# A nanobody at the surface of GDP-mannose pyrophosphatase

How can a binder cover exposed leucines and prolines while satisfying the acidic side chains and backbone groups around them? This site on a GDP-mannose pyrophosphatase from Gemmatimonadota poses that problem to a nanobody. All structures and binding effects here come from computer prediction, not laboratory measurement.

Target: MIRHSGAAAVLPVLSGEDSPDPQILLVHQYRYATGGYIYEVPAGRPDSPGEDWEVCARRELEEETGLRAGRLRYLTAIYTTPGFTDERIHLFLATDLTPGATSRDTDEFMELEPMPISRALAMIRDGEISDAKTICTLLYVAVFVFGR

Starting nanobody: EVQLQASGGGFVQPGGSLRLSCAASGYTSSRFAIGWFRQAPGKEREFVSAISLRSDSDTYYADSVKGRFTISRDNSKNTVYLQMNSLRAEDTATYYCAPALLGLSGEFIPLENYWGQGTQVTVSS

Here is the predicted structure of the unmutated complex.
Amino acid sequence: MIRHSGAAAVLPVLSGEDSPDPQILLVHQYRYATGGYIYEVPAGRPDSPGEDWEVCARRELEEETGLRAGRLRYLTAIYTTPGFTDERIHLFLATDLTPGATSRDTDEFMELEPMPISRALAMIRDGEISDAKTICTLLYVAVFVFGR
Amino acid sequence: EVQLQASGGGFVQPGGSLRLSCAASGYTSSRFAIGWFRQAPGKEREFVSAISLRSDSDTYYADSVKGRFTISRDNSKNTVYLQMNSLRAEDTATYYCAPALLGLSGEFIPLENYWGQGTQVTVSS
């Protein structure tokens, strides 16, 4: 078993919660392991041992997207590959977004991709979204938060 | 935290001009554009114009305003301007500015929860 410190992942919601088709935000990011660009929720590992998962989630969201969450809701945690590693990913929903003070402004290997939730779900169905934490977060939120 | 304040609206005759200002207090990431949107009574909010905060300062316009409106920015004042010329009655609306992102279909998606008060533009004879 490979030991892993874990990660936080955050689905940012750009529109109000009462929208019939809420706008969400994914990053479109190059990953060497896949040989190309994939769609992901913002995510990252703690900066130091013992960093709180909410603090990690807020920091990674701001660093990758330039957004601060007015409200951050814990959803669940998932194991990635428990037969191989003990890595867990803690899933969050971020709403009431505002521009933050910090950002990675010139990362040519990552772009921000806003889209309605209905589009993201179709992309899962059609195989255009293949990242596990992203699929889990999108489906969890669609079913249990948006009631779809 | 960035806050955006729209101002410069007023009453104007058809064919007239106004300049709207969108002032920001604080830092706005270059990943965003600053977009102008407008909403007339009983209608949905619609896109008007946007300017990228990247170094290229690319500009974007709705078809209905192209050639009449010009968006620009002054980084020294952290302000975005919308120069509106050849105004028409159908331009009457409350105008809002917001940080926005360019979507997959070419549309601008604003950060809706942080609209300012907006500024009223009324074009009437």
């Amino acid at each position: 078993m490979i030991r892993h410190s874990g990660a936080a992942a955050v689905l940012p919601v750009l529109s109000g919660e009462d929208s019939p088709d809420p706008q969400i935000l994914l990053v479109h990011q190059y990953r060497y392991a896949t040989g190309g660009y994939i769609y992901e929720v913002p995510a990252g590992r703690p900066d130091s041992p013992g960093e709180d998962w909410e603090v990690c989630a807020r920091r990674e969201l701001e660093e990758e997207t330039g957004l601060r969450a007015g409200r951050l809701r814990y959803l669940t945690a998932i194991y990635t590959t428990p037969g191989f590693t003990d890595e867990r990913i803690h899933l969050f929903l971020a709403t009431d977004l505002t521009p933050g003070a910090t950002s990675r402004d010139t990362d040519e290997f990552m772009e921000l991709e806003p889209m309605p939730i209905s589009r993201a779900l179709a992309m899962i169905r059609d195989g255009e979204i293949s990242d596990a934490k992203t699929i889990c977060t999108l489906l969890y939120v669609a079913v249990f938060v948006f009631g779809r | 935290e960035v806050q955006l304040q729209a101002s410069g609206g007023g009453f104007v005759q058809p064919g007239g001009s106004l300049r709207l200002s969108c002032a920001a207090s604080g830092y706005t990431s270059s990943r965003f554009a600053i977009g102008w949107f407008r909403q007339a009574p009983g209608k949905e909010r619609e896109f008007v114009s946007a300017i990228s905060l990247r170094s290229d300062s690319d500009t974007y316009y709705a078809d209905s305003v192209k050639g009449r409106f010009t968006i620009s920015r002054d980084n020294s004042k952290n302000t975005v301007y919308l120069q509106m010329n050849s105004l028409r009655a159908e331009d009457t609306a409350t105008y809002y500015c917001a940080p926005a992102l360019l979507g997959l279909s070419g549309e601008f998606i604003p950060l809706e929860n942080y609209w300012g008060q907006g500024t009223q533009v009324t074009v009437s004879s």

Numbering is sequential along each chain, without an antibody scheme. Residues belong to the nanobody unless called the target's.

## Polar contacts of the three loops

Arg54 in CDR2 forms a salt bridge with target Glu111. Is it true that Arg54Lys leaves predicted binding about equal? It is. Lysine loses the bridge and only grazes target Thr106, suggesting that this ion pair contributes little. Arg54 stays.

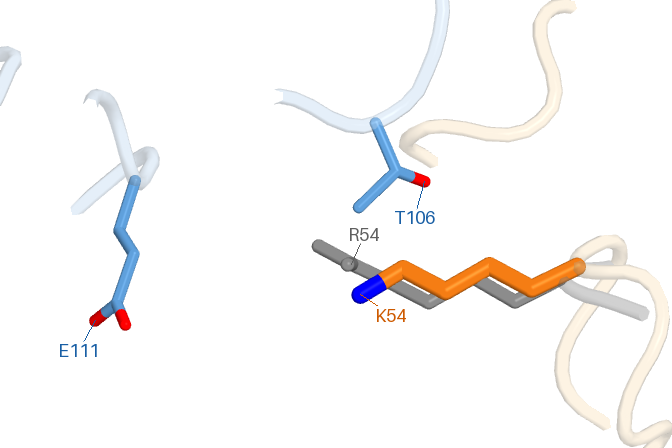
Arg54Lys near target Thr106 and Glu111, with the old side chain gray, the new one orange and target residues blue. Throughout, dashed lines are the polar contacts of just the one model drawn; some don't hold up in repeat predictions, and the text doesn't count them.

Glu112 in CDR3 rests against target Ser15. Can you order Glu112Asp without expecting to lose binding? Yes, predicted binding improves, and this becomes the running best. Aspartate keeps that contact, pairs its backbone with target Leu14's and hydrogen-bonds to the backbone of target Gly16. Leu101 and Leu111 also reach target Leu14, so the shorter side chain probably lets the loop settle closer.

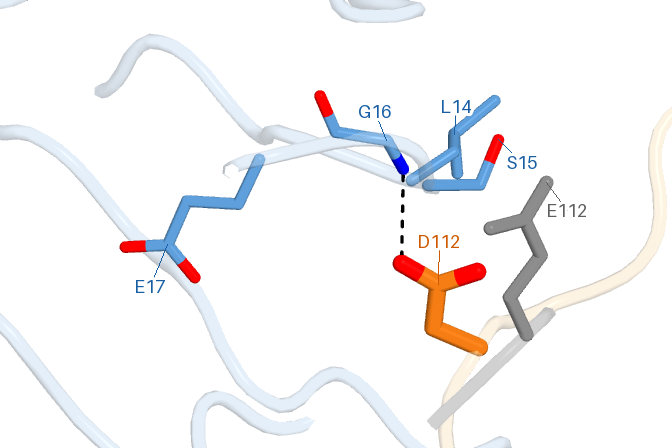
Glu112Asp beside target Leu14, Ser15 and Gly16.

Arg31 in CDR1 hydrogen-bonds to the backbone of target Arg104 and touches target Leu112. Does Arg31Lys strengthen or weaken the modelled complex? Neither, so Arg31 stays. Lysine keeps only the leucine contact, implying that the hydrogen bond is dispensable here.

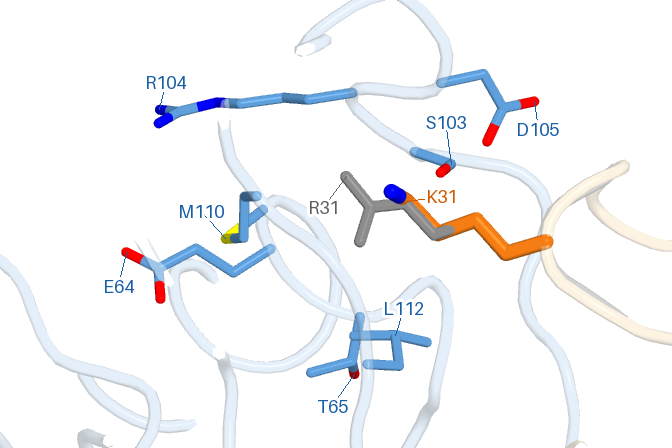
Arg31Lys near target Arg104 and Leu112.

## CDR3 and the leucine-proline patch

Pro99 lies against the target's own Pro99. After Pro99Gln, how does predicted binding compare with the running best? It is worse, and proline stays. Glutamine still touches the target proline, but Val2, Tyr27 and Leu111 lose contacts. The rigid ring may help position the surrounding interface.

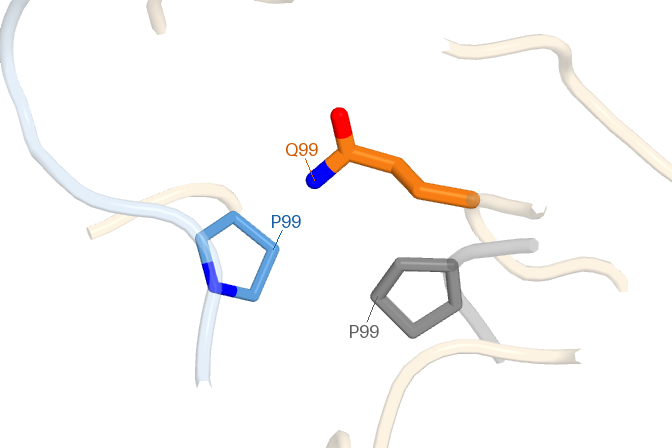
Pro99Gln against target Pro99.

Leu111 nestles among target Leu14, Leu67, Thr98 and Pro99. True or false: the Leu111Ala variant and the running best are predicted to bind about equally? False; the variant binds worse and is dropped. Alanine seems too small to fill the space, and Asp112 loses its backbone bond to target Leu14. New polar contacts elsewhere do not compensate.

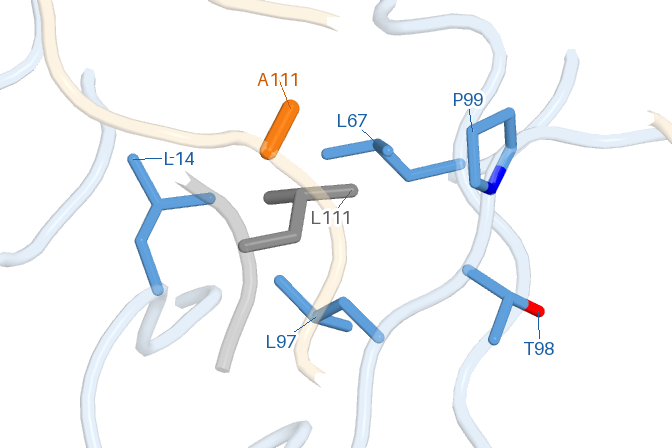
Leu111Ala among target Leu14, Leu67, Thr98 and Pro99.

Pro110 only brushes target Leu14 and Ser15. Can you order Pro110Phe and expect binding to hold? No, predicted binding drops, so proline stays. Phenylalanine finds no lasting target contact. The contacts explain little, though proline may support the loop's shape.

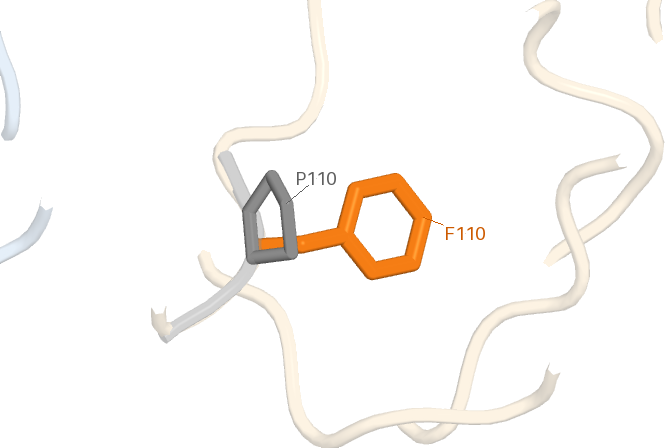
Pro110Phe, with no target residue close enough to draw.

Leu111 still touches target Leu14, Leu67, Thr98 and Pro99. Does Leu111Tyr strengthen or weaken the modelled complex? It weakens it greatly and is discarded. Tyrosine keeps those contacts except target Thr98, while Tyr27 and Tyr114 lose theirs. A bulky ring with a hydroxyl probably fits this largely nonpolar spot poorly.

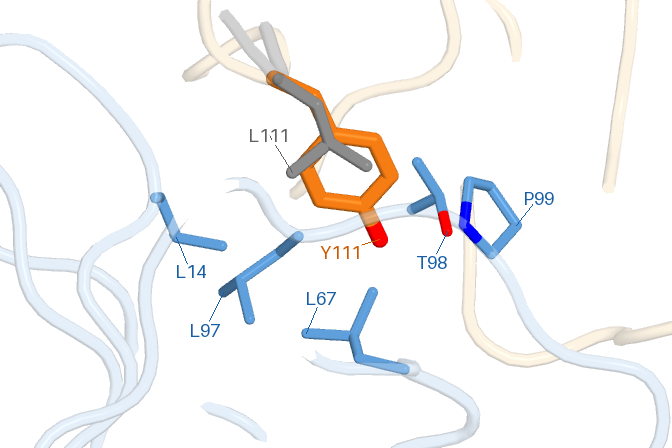
Leu111Tyr among target Leu14, Leu67, Thr98 and Pro99.

Following Leu111Phe, at the same spot, how does predicted binding compare with the running best? It is worse, so Leu111 stays. Phenylalanine touches the same target residues as leucine, although Arg31 loses its backbone hydrogen bond. Together, the substitutions suggest that leucine's size and branched shape matter, and that tyrosine's hydroxyl adds a further cost.

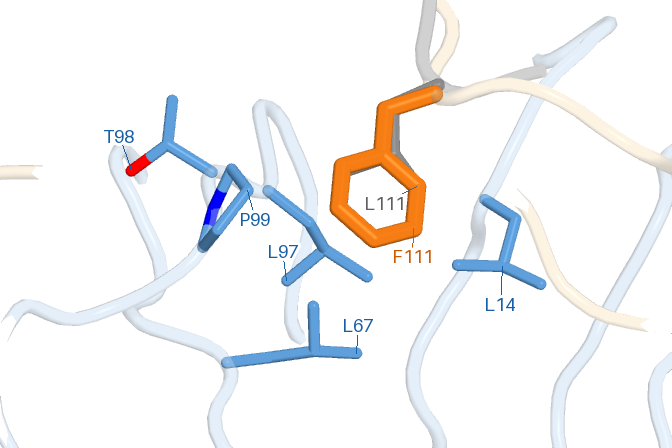
Leu111Phe among target Leu14, Leu67, Thr98 and Pro99.

## CDR1 and the neighboring leucines

Ser29 hydrogen-bonds to target Ser103 and Asp105, while Arg31 meets the target's Arg104 backbone and Leu112. True or false: Ser29Lys with Arg31Leu leaves predicted binding about equal? False; it is far worse, and neither is kept. Both new residues make only glancing contact. Lost hydrogen bonds may contribute, but the two changes cannot be separated.

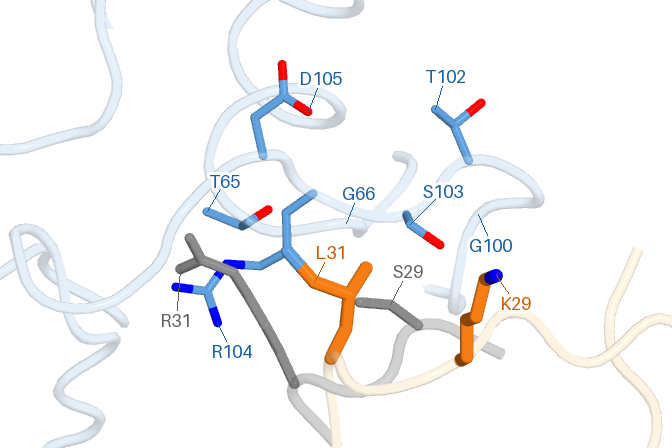
Ser29Lys and Arg31Leu near target Thr65, Ser103, Arg104 and Asp105.

Leu101 in CDR3 contacts target Leu14, Leu25, Leu112 and Pro114. Can you order Leu101Phe without expecting a loss? Yes, predicted binding improves, giving a new running best. The ring keeps these partners and adds target Leu67, probably filling the hydrophobic patch more completely. Val2 and Ser29 gain backbone hydrogen bonds with target Pro99 and Gly100, respectively, and Arg31 shifts partners.

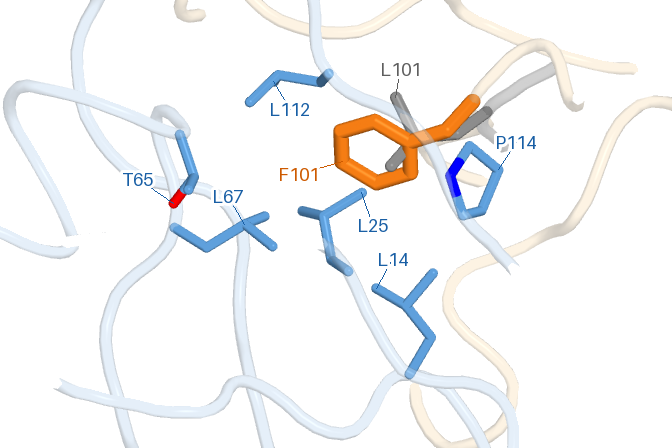
Leu101Phe among target Leu14, Leu25, Leu67, Leu112 and Pro114.

Arg31 now hydrogen-bonds to the backbone of target Glu64 and touches target Thr65, Gly66 and Ser103. Does Arg31Lys strengthen or weaken this modelled complex? Neither, and arginine stays. Lysine gives up the hydrogen bond but forms a salt bridge with target Asp105, perhaps an even trade.

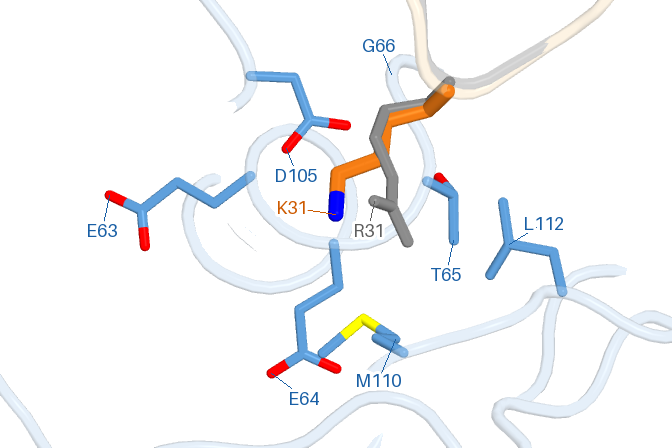
Arg31Lys near target Glu64, Thr65, Gly66 and Asp105.

## The rim of the interface

In CDR3, Leu104 touches target Glu113, and Ile109 touches target Gln23 and Pro114. Following Leu104Ser with Ile109Val, how does predicted binding compare? It is better, and the pair enters the running best. Serine hydrogen-bonds to target Glu113, valine keeps isoleucine's partners, and Arg31 gains a bond to the backbone of target Glu63. A hydroxyl plausibly suits the carboxylate better than leucine does, but neither change is tested alone.

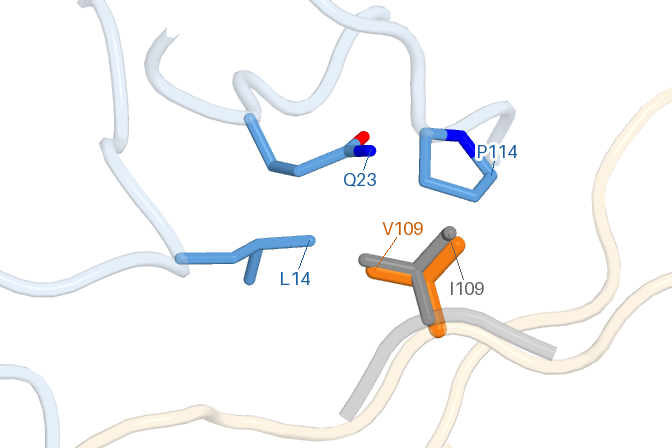
Ile109Val near target Leu14, Gln23 and Pro114.

Gly103 hardly reaches target Pro114. True or false: Gly103Ser leaves predicted binding about equal? True, so glycine stays. Serine settles against that proline, but Arg31 loses its bond to target Glu63, and the small shifts may cancel.

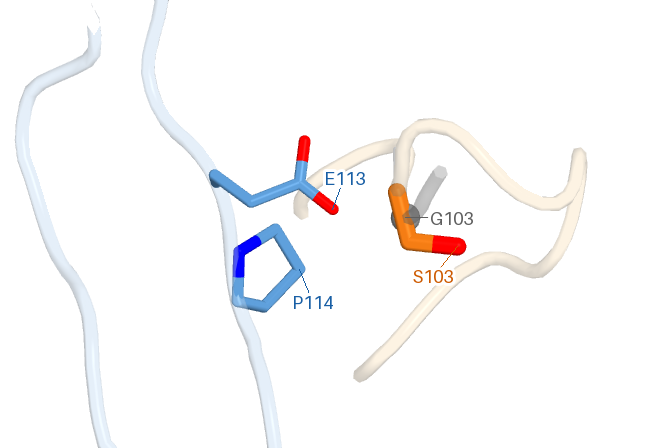
Gly103Ser beside target Glu113 and Pro114.

Arg31 hydrogen-bonds to the backbone of target Glu63 and Glu64, and Asn113 to target Asp96. Can you order Arg31Lys with Asn113Ser and expect binding to hold? No, predicted binding falls, and both are dropped. Lysine lies along the target without those bonds, while serine bonds to the backbone of target Leu97 instead. Either loss could matter, since Arg31Lys was neutral alone only in earlier designs.

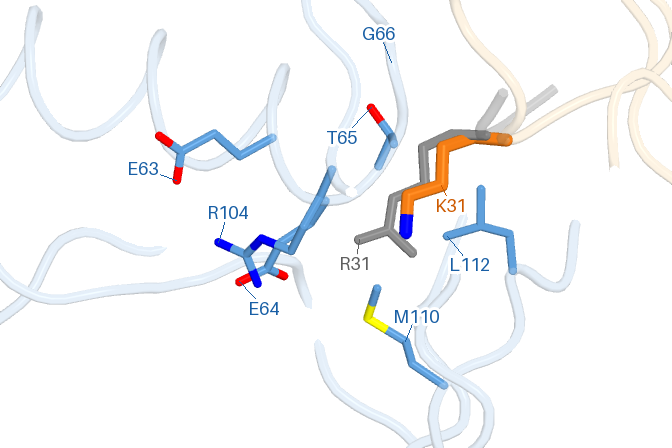
Arg31Lys near target Glu63, Glu64, Thr65 and Gly66.

Arg31 retains those backbone bonds, and Leu102 skims target Leu112 and Pro114. Does Arg31Lys with Leu102Val strengthen or weaken the modelled complex? It weakens it, and neither is kept. Lysine again lacks the bonds, valine stays marginal, and Glu1 and Val2 lose contacts. Glu107 pairs with target Arg119 but approaches the like-charged target Glu113. Neither change can be singled out.

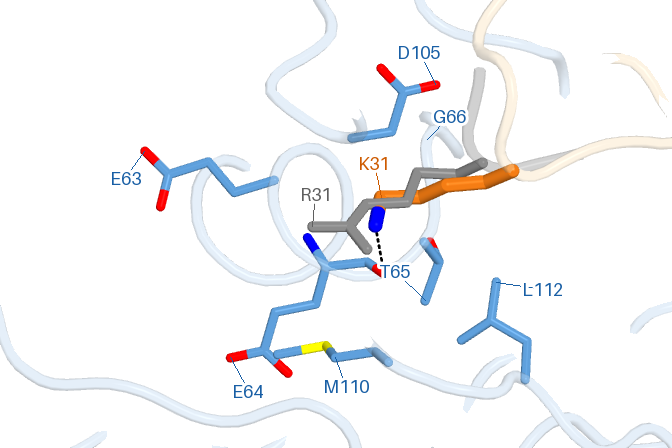
Arg31Lys near target Glu63, Glu64, Thr65 and Leu112.

## The whole interface

The best design carries Glu112Asp, Leu101Phe, Leu104Ser and Ile109Val. It is predicted to bind far better than the start, with a confidently modelled interface.

Final nanobody: EVQLQASGGGFVQPGGSLRLSCAASGYTSSRFAIGWFRQAPGKEREFVSAISLRSDSDTYYADSVKGRFTISRDNSKNTVYLQMNSLRAEDTATYYCAPAFLGSSGEFVPLDNYWGQGTQVTVSS

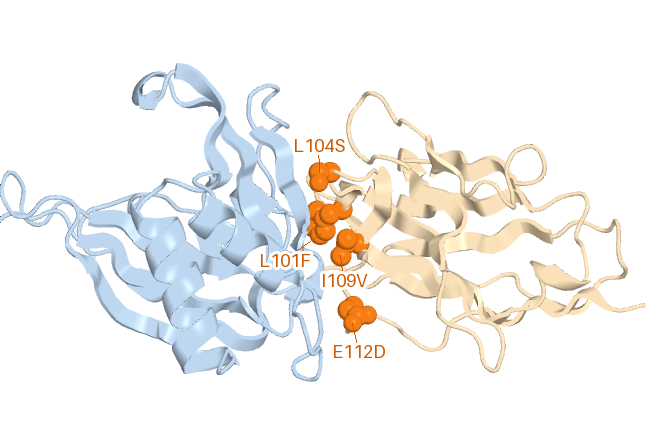
The final complex, with the target pale blue, the nanobody pale orange and changed side chains as orange spheres.

The predictions favor a hydrophobic CDR3 core shaped to the target's leucines and prolines: an aromatic ring at 101, leucine at 111, and prolines at 99 and 110. Around it they favor a short aspartate at 112, against the target's Leu14 to Gly16 loop, and serine at 104 together with valine at 109. Ser29, Arg31 and Asn113 supply hydrogen bonds and are safest retained, although their evidence comes from paired changes. Lysine at 54 or 31 and serine at 103 are tolerated singly without predicted gain. The models argue against alanine or aromatic rings at 111, the tested proline replacements, and combining Ser29Lys with Arg31Leu.